Researcher: Which part of the target does this binder cover? The target is a bacterial acyl carrier protein, the small protein that carries growing fatty acid chains during their synthesis, and the binder is a three-helix miniprotein.
Target sequence: MNAKTPPPTDEELLQGIAEVARQHLDFDGELTMDTPLIEAMKLDSLRLLTLVVELEDRFLVCLEEGDEDGVETVGDLVAVLRSRLA
Starting binder: NSPSEEEARRELKELLEELQRMKAEVLDLIRSSDFDAEEAEAAIREFADLVARLVDVAAKEGDNPSVTRKLLQELLDLVELFREEKEERAR

A model of the two together, with the target as the first chain:
């Protein structure tokens, strides 16, 4: 059986980001595509690394150096994740 | 995945959690009304040791310069904050 799992929808990527943030960053708020990441999740470099590592494991992707540059909102992060899944 | 790669990934995640706790502890010491420079400096050295361990573990996972750069920046930021607080309280 040569089945490929369908890629996650934007909603599934958003939910995955929210679950990682809740589990590993103690985030208890709501996320939308427009949510500013740094302010909402109180990101510093360590928390960003944690987020990246956990998302890589959850979605089975590898994020490259610089992928997180220019990511301001949750939607930007969703787009980066989607680009690595394609 | 080999067992050694999975072990390194697990250790990476554990060290990241430990670094987050240690950073919070360092910041509490630096910002304390009872600021003790020797205690804060010792905590920063402990944090730096954890950074070095995590850099070594990350190298085993297929070296990522972004990880190393972020960790070193975190350490440098704490050292700078400590120095600024130490100088301010010495006035």
């Amino acid at each position: 059986m040569n089945a490929k799992t369908p890629p996650p929808t934007d909603e599934e990527l958003l939910q995955g980001i929210a679950e990682v943030a809740r589990q590993h960053l103690d985030f208890d708020g709501e996320l939308t595509m427009d949510t500013p990441l740094i302010e909402a999740m109180k990101l510093d470099s360590l928390r960003l690394l944690t987020l990246v590592v956990e998302l890589e494991d959850r979605f089975l992707v590898c994020l490259e150096e610089g992928d997180e540059d220019g990511v301001e909102t949750v939607g930007d992060l969703v787009a980066v994740l989607r680009s690595r899944l394609a | 995945n080999s067992p050694s790669e999975e072990e390194a990934r697990r250790e990476l995640k554990e060290l990241l959690e430990e670094l987050q706790r240690m950073k919070a502890e360092v910041l509490d010491l630096i910002r304390s009304s009872d600021f003790d420079a020797e205690e804060a400096e010792a905590a920063i050295r402990e944090f730096a040791d954890l950074v070095a361990r995590l850099v070594d573990v990350a190298a085993k996972e297929g070296d990522n310069p972004s990880v190393t750069r972020k960790l070193l920046q975190e350490l440098l930021d704490l050292v700078e904050l400590f120095r600024e607080e130490k100088e301010e309280r010495a006035r």

Modeller: It covers a greasy strip ringed by acids. The target's Leu46, Leu49 and Val53 form the strip; its Asp44, Glu54, Glu56, Asp57, Glu65 and Glu68 supply negative charge around it. The binder lays helices 1 and 3 across this surface, with a smaller contribution from helix 2. Every structure and every effect discussed here is computed; nothing has been measured at the bench.

Researcher: Start with R9P. Arg9, on helix 1, forms salt bridges with the target's Glu56 and Asp57, and its side chain hydrogen-bonds to the backbone of Val53. What does proline do?

Modeller: Predicted binding is sharply reduced, so Arg9 stays. The variant has no reliably predicted placement on the target. Proline carries no charge to offer the acids and fits poorly inside a helix, which probably explains the drop.

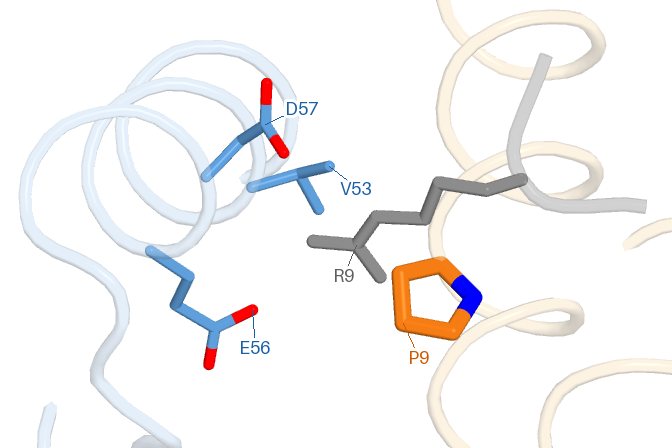
R9P, with the target's Val53, Glu56 and Asp57; the old side chain is gray, the new one orange and the target's residues blue. Here and below, any dashes link polar atoms that lie close in one sampled model; the text follows the consensus of the predictions, so the two can differ.

Researcher: Next, Q20T, also on helix 1. Gln20 hydrogen-bonds to the target's Thr50.

Modeller: Predicted binding is essentially unchanged, and the working design keeps Gln20. Thr20 loses that hydrogen bond and only grazes Leu46. Elsewhere, the binder's Lys13 now packs against Asp57 and its Pro65 against Glu65, which may offset the loss.

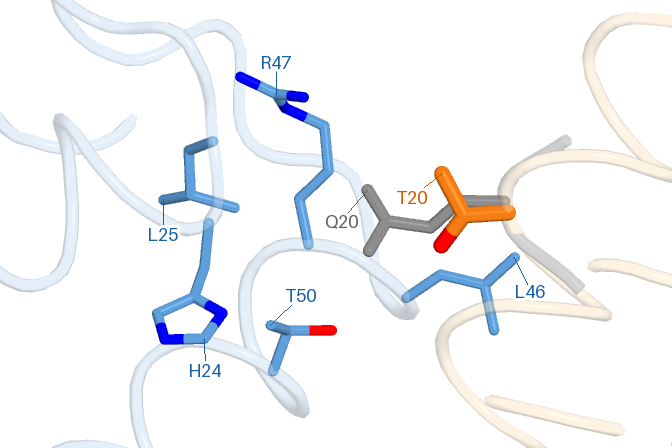
Q20T, with the target's His24, Leu25, Leu46, Arg47 and Thr50.

Researcher: Now two mutations together, R9K and L19E. Arg9 has the contacts already described; Leu19 packs on the target's Leu46.

Modeller: Predicted binding falls sharply, and neither is kept. The model cannot settle where this variant sits. A charged Glu19 facing greasy Leu46 is a plausible culprit, but the pair cannot be separated.

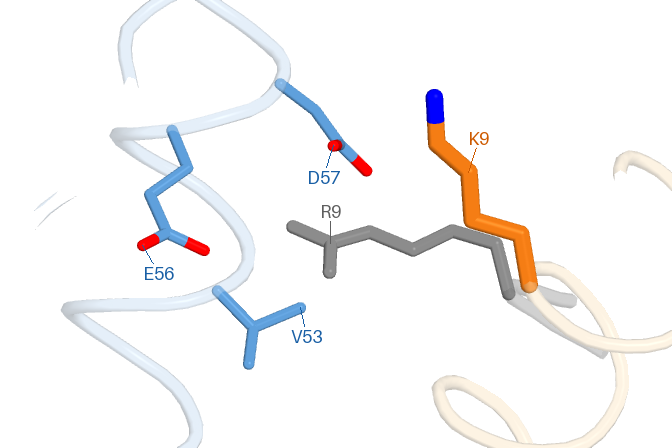
R9K, laid onto the earlier design's pose, with the target's Val53, Glu56 and Asp57.

Researcher: What about L16S with K70Q? Leu16 packs on the target's Leu49 and Val53. Lys70, on helix 3, packs on Ser45, Leu48 and Leu49 and forms a salt bridge with Glu68.

Modeller: Again a large predicted loss; the working design stands. No trustworthy interface is modelled. Serine is small and polar where leucine filled a greasy contact, and glutamine lacks lysine's charge, so either could contribute.

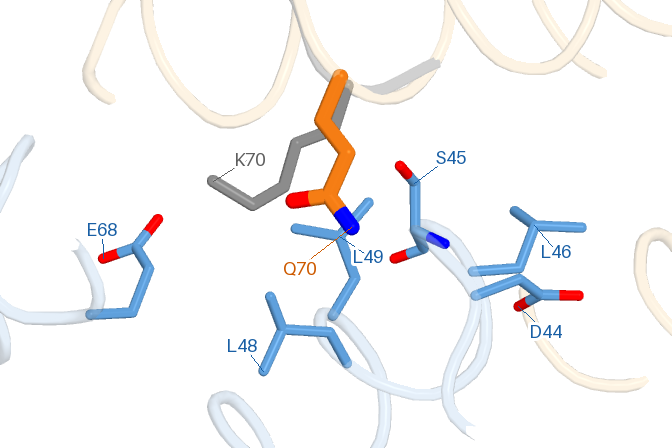
K70Q, laid onto the earlier design's pose, with the target's Asp44, Ser45, Leu46, Leu48, Leu49 and Glu68.

Researcher: Then P3E, R9H and R69P. Pro3 has no steady target contact, Arg9 holds its acids, and Arg69 forms a salt bridge with the target's Glu65.

Modeller: Predicted binding is reduced, though less drastically, and all three are dropped. The new contacts are too uncertain to read. Proline at 69 removes a positive charge facing an acid, one possible reason among the three changes.

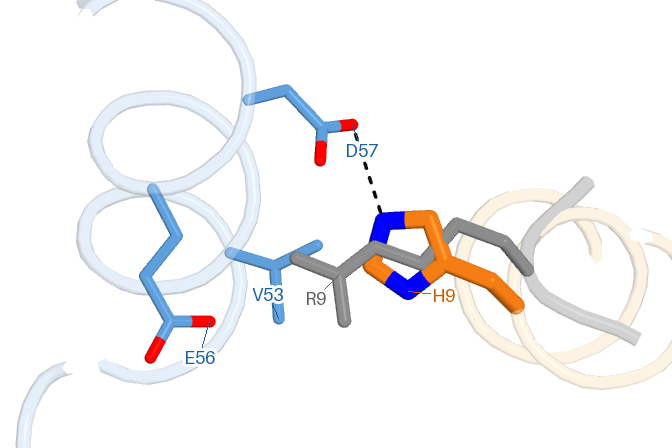
R9H, with the target's Val53, Glu56 and Asp57.

Researcher: Consider L19K plus K23A. Leu19 sits on the target's Leu46; Lys23 packs there too and pairs with Asp44.

Modeller: Predicted binding is much reduced, so both original residues remain. The variant's position is unresolved. Together the mutations put a charge over Leu46 and remove one opposite Asp44, a likely mismatch.

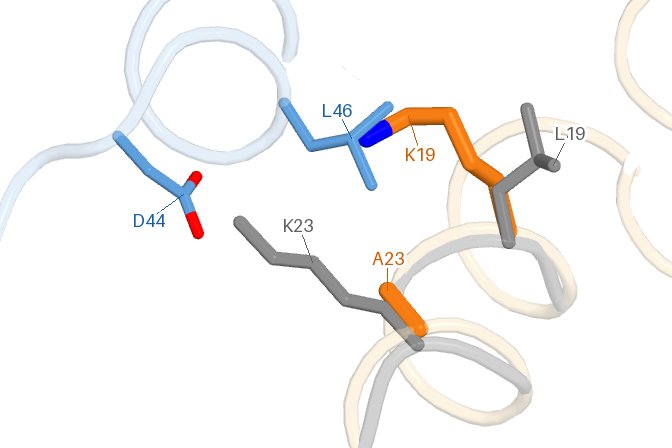
L19K and K23A, laid onto the earlier design's pose, with the target's Asp44 and Leu46.

Researcher: And R9K, E17A and F47M? Arg9 is as before, Glu17 only brushes the target's His24, and Phe47, from helix 2, packs on Leu46.

Modeller: Reduced, by prediction, and not carried forward. With no dependable pose, the contacts don't say which of the three matters.

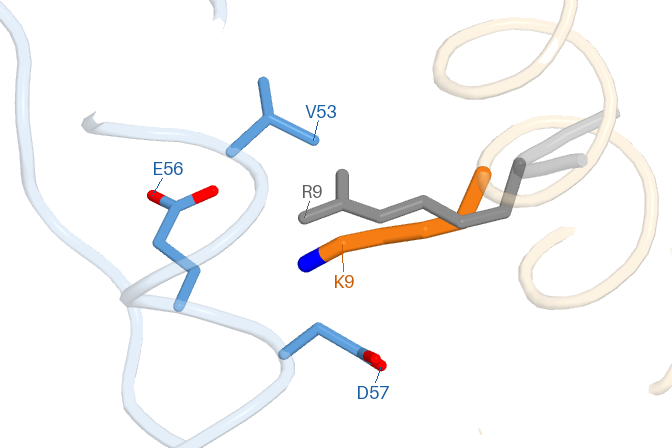
R9K, with the target's Val53, Glu56 and Asp57.

Researcher: L16D with N64P comes next. Leu16 covers the target's Leu49 and Val53, while Asn64, in the loop before helix 3, lightly touches Glu65.

Modeller: The predicted loss is large, and the working design is retained. Its interface cannot be modelled with confidence. A negative charge at 16, against nonpolar side chains, probably hurts, though proline at 64 may share the blame.

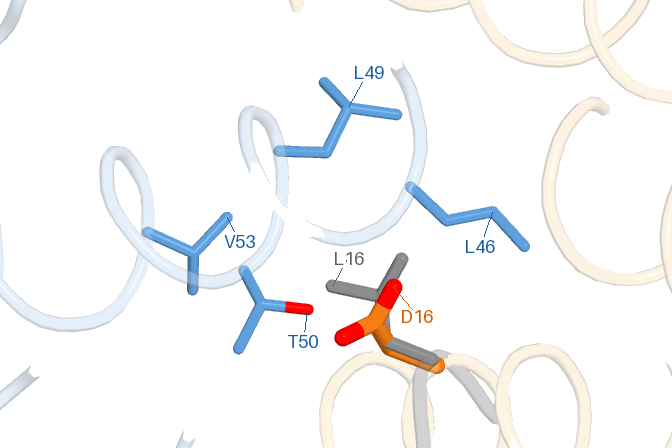
L16D, laid onto the earlier design's pose, with the target's Leu46, Leu49, Thr50 and Val53.

Researcher: Perhaps size matters. Take L16Y and K70W, where Leu16 has the same greasy contacts and Lys70 the same packing and its salt bridge with the target's Glu68.

Modeller: Predicted binding is sharply reduced, and neither mutation is adopted. No clear pose emerges. Tyrosine may be too bulky for leucine's place, and tryptophan gives up lysine's charge; the variant doesn't tell them apart.

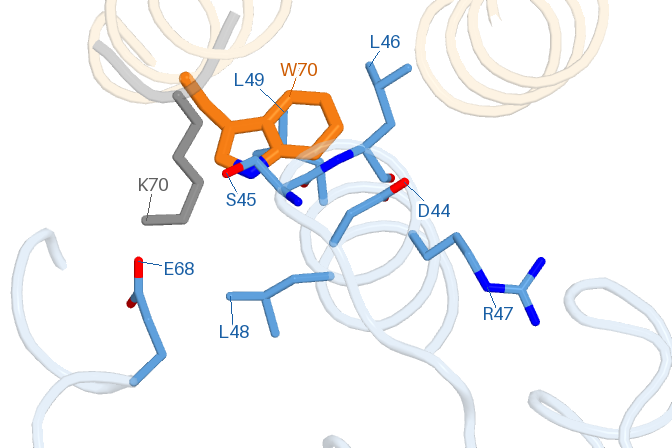
K70W, laid onto the earlier design's pose, with the target's Asp44, Ser45, Leu46, Arg47, Leu48, Leu49 and Glu68.

Researcher: Three mutations on helix 3: V67W, L71I and E74D. Val67 and Leu71 both pack on the target's Leu49. Glu74 packs on Asp44, Ser45 and Leu46, and its side chain hydrogen-bonds to the backbone of Ser45, despite lying near the like charge of Asp44.

Modeller: Predicted binding is improved, and all three enter the working design. Trp67 stays on Leu49, Ile71 packs on Leu46, and Asp74 remains near Asp44 without Glu74's other contacts. Leu16 loses Val53, and Lys70 loses Ser45 and Leu49. The listed contacts don't explain the gain, which belongs to the trio as a whole.

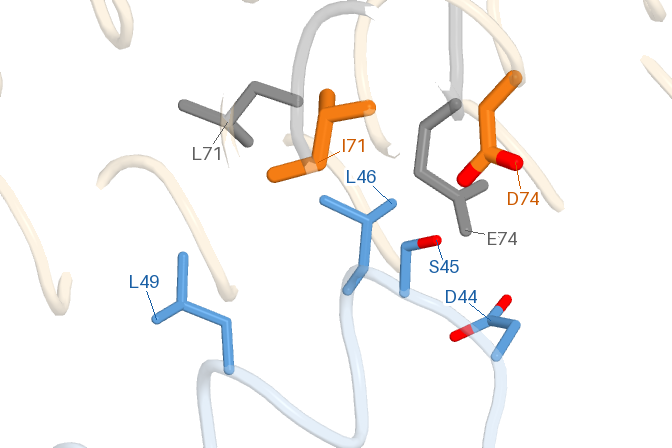
L71I and E74D, with the target's Asp44, Ser45, Leu46 and Leu49.

Researcher: On that new background, K23R and S66N. Lys23 pairs with the target's Asp44 and packs on Leu46; Ser66, at the start of helix 3, packs on Glu65.

Modeller: Predicted binding is reduced, and the working design is left alone. Yet Arg23 and Asn66 keep those same contacts, and Leu16 regains Val53. Nothing in the contacts accounts for the decline.

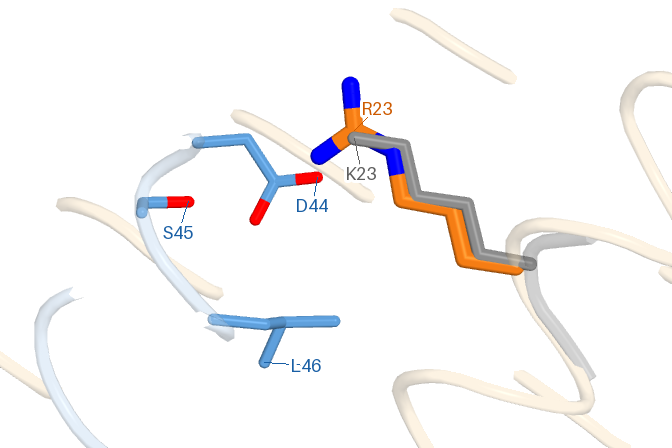
K23R, with the target's Asp44, Ser45 and Leu46.

Researcher: Does tyrosine at 16 fare differently now? The variant is L16Y with E17D; Leu16 packs on the target's Leu49, and Glu17 just reaches His24.

Modeller: No: predicted binding is again greatly reduced, and both mutations are left out. The pose is uncertain. Tyrosine's bulk remains a reasonable suspect, with E17D not excluded.

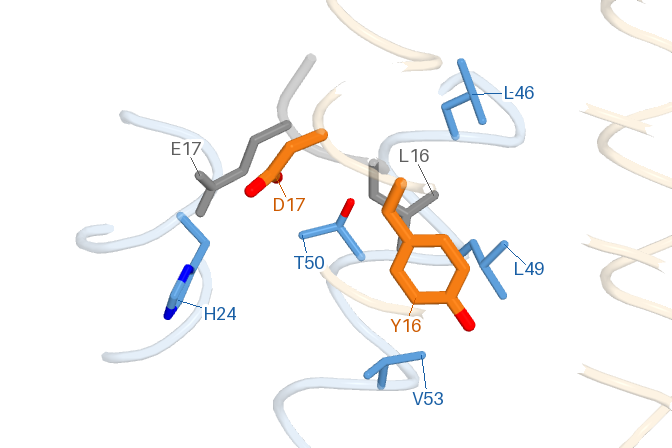
L16Y and E17D, with the target's His24, Leu46, Leu49, Thr50 and Val53.

Researcher: A single loop mutation, then: N64Y. Asn64 packs on the target's Glu65.

Modeller: Predicted binding is greatly improved, and Tyr64 joins the working design. It packs on Leu49, Val53 and Glu56 and hydrogen-bonds to Glu56. Gln20 also gains a hydrogen bond to Arg47, the backbone of Ser66 one to Glu65, and Trp67 packs on Glu64. Tyrosine likely suits this spot because its aromatic ring can cover greasy side chains while its hydroxyl meets an acid.

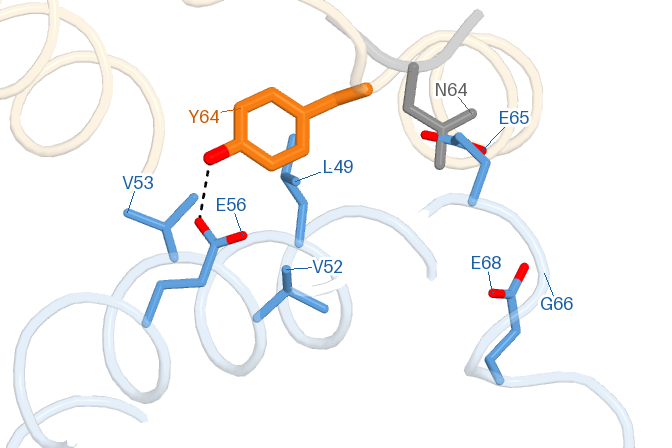
N64Y, with the target's Leu49, Val52, Val53, Glu56, Glu65, Gly66 and Glu68.

Researcher: What of R91N, at the binder's far end? Arg91 has no steady contact with the target.

Modeller: Predicted binding is unchanged, and Arg91 stays. Asn91 makes no steady contact either, which fits the result. Leu16 does pick up Val53 in this model.

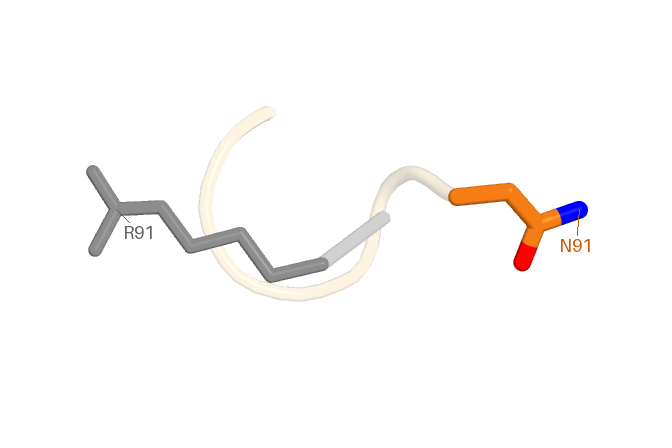
R91N, with the old binder laid onto the new pose; no target residue lies close enough to be drawn.

Researcher: Now R9K, L19I and P65K. Arg9 has its two salt bridges and the hydrogen bond to the backbone of the target's Val53, Leu19 packs on Leu46, and Pro65 packs on Glu65.

Modeller: Predicted binding drops sharply, so none is kept. This time the contacts are visible. Lys9 keeps both salt bridges and packs on Val53 and Asp57, but lacks the backbone hydrogen bond. Ile19 still covers Leu46, while Lys65 hardly meets Glu65. Elsewhere, Phe47 loses Leu46 and Gln20 loses Arg47. Those losses may matter, but no single mutation can be blamed.

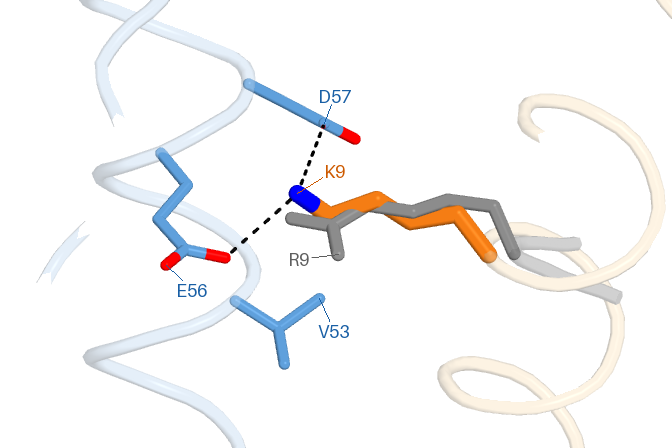
R9K, with the target's Val53, Glu56 and Asp57.

Researcher: And D63R with S66H? Asp63, in the loop, lies just within reach of the target's Glu65. Ser66 packs on Glu65 and hydrogen-bonds to it through both backbone and side chain.

Modeller: Predicted binding is improved, and both are carried forward. Arg63 forms a salt bridge with Glu56, and its side chain hydrogen-bonds to the backbone of the target's Leu63. His66 keeps the packing and the backbone hydrogen bond. Lys70 loses its salt bridge with Glu68. Swapping a negative for a positive charge beside acids probably helps, though His66 arrived at the same time.

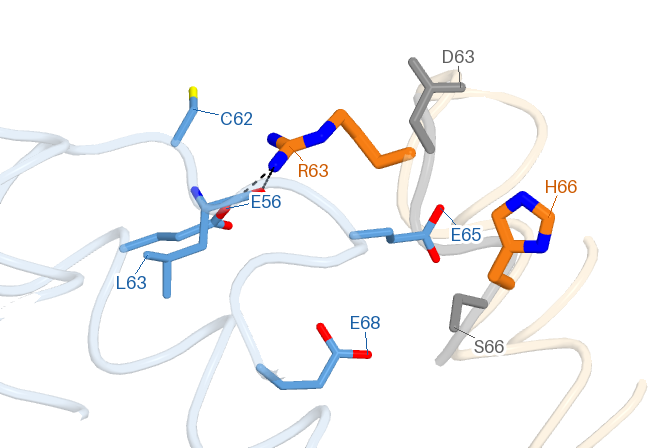
D63R and S66H, with the target's Glu56, Cys62, Leu63, Glu65 and Glu68.

Researcher: So which design comes out best?

Modeller: This last one, with a predicted improvement over the start that is large. It carries D63R, N64Y, S66H, V67W, L71I and E74D.
Final binder: NSPSEEEARRELKELLEELQRMKAEVLDLIRSSDFDAEEAEAAIREFADLVARLVDVAAKEGRYPHWTRKILQDLLDLVELFREEKEERAR

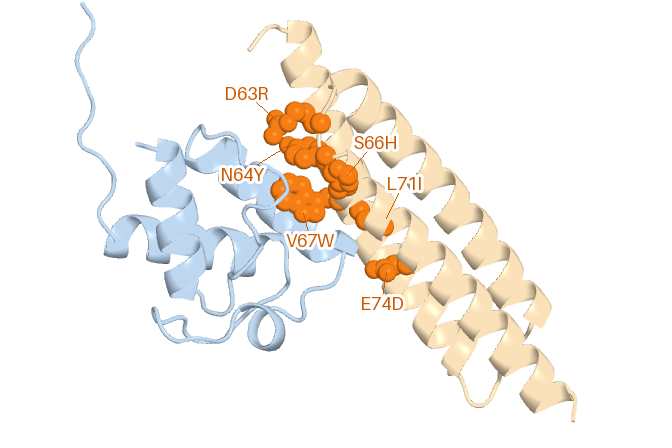
The whole final complex, with the target pale blue, the binder pale orange and the side chains that differ from the start shown as orange spheres.

Researcher: What, then, does this target want from a binder?

Modeller: The predictions favor greasy side chains over the strip and positive ones facing the acids. At 16, leucine looks best: serine, aspartate and tyrosine all came with large predicted losses, though always alongside other mutations. Leu19 belongs over the target's Leu46; charged replacements fared badly, and so did the combination containing isoleucine. Arg9 should stay, since proline alone is costly and every set with lysine or histidine there lost ground.

Lys23 and Lys70 also merit keeping, with the same caution about combined changes. Position 64 gives the clearest lesson: an aromatic residue with a hydroxyl, tyrosine, brings a large predicted gain by itself. Arg63 beside it suits the acidic edge, and Trp67 is worth retaining, but each was tested only in company. Positions 20 and 91 seem more forgiving, at least of the single changes tried. What to avoid is charge over the greasy strip, proline at Arg9's place in the helix, and giving up positive charges that face the target's acids.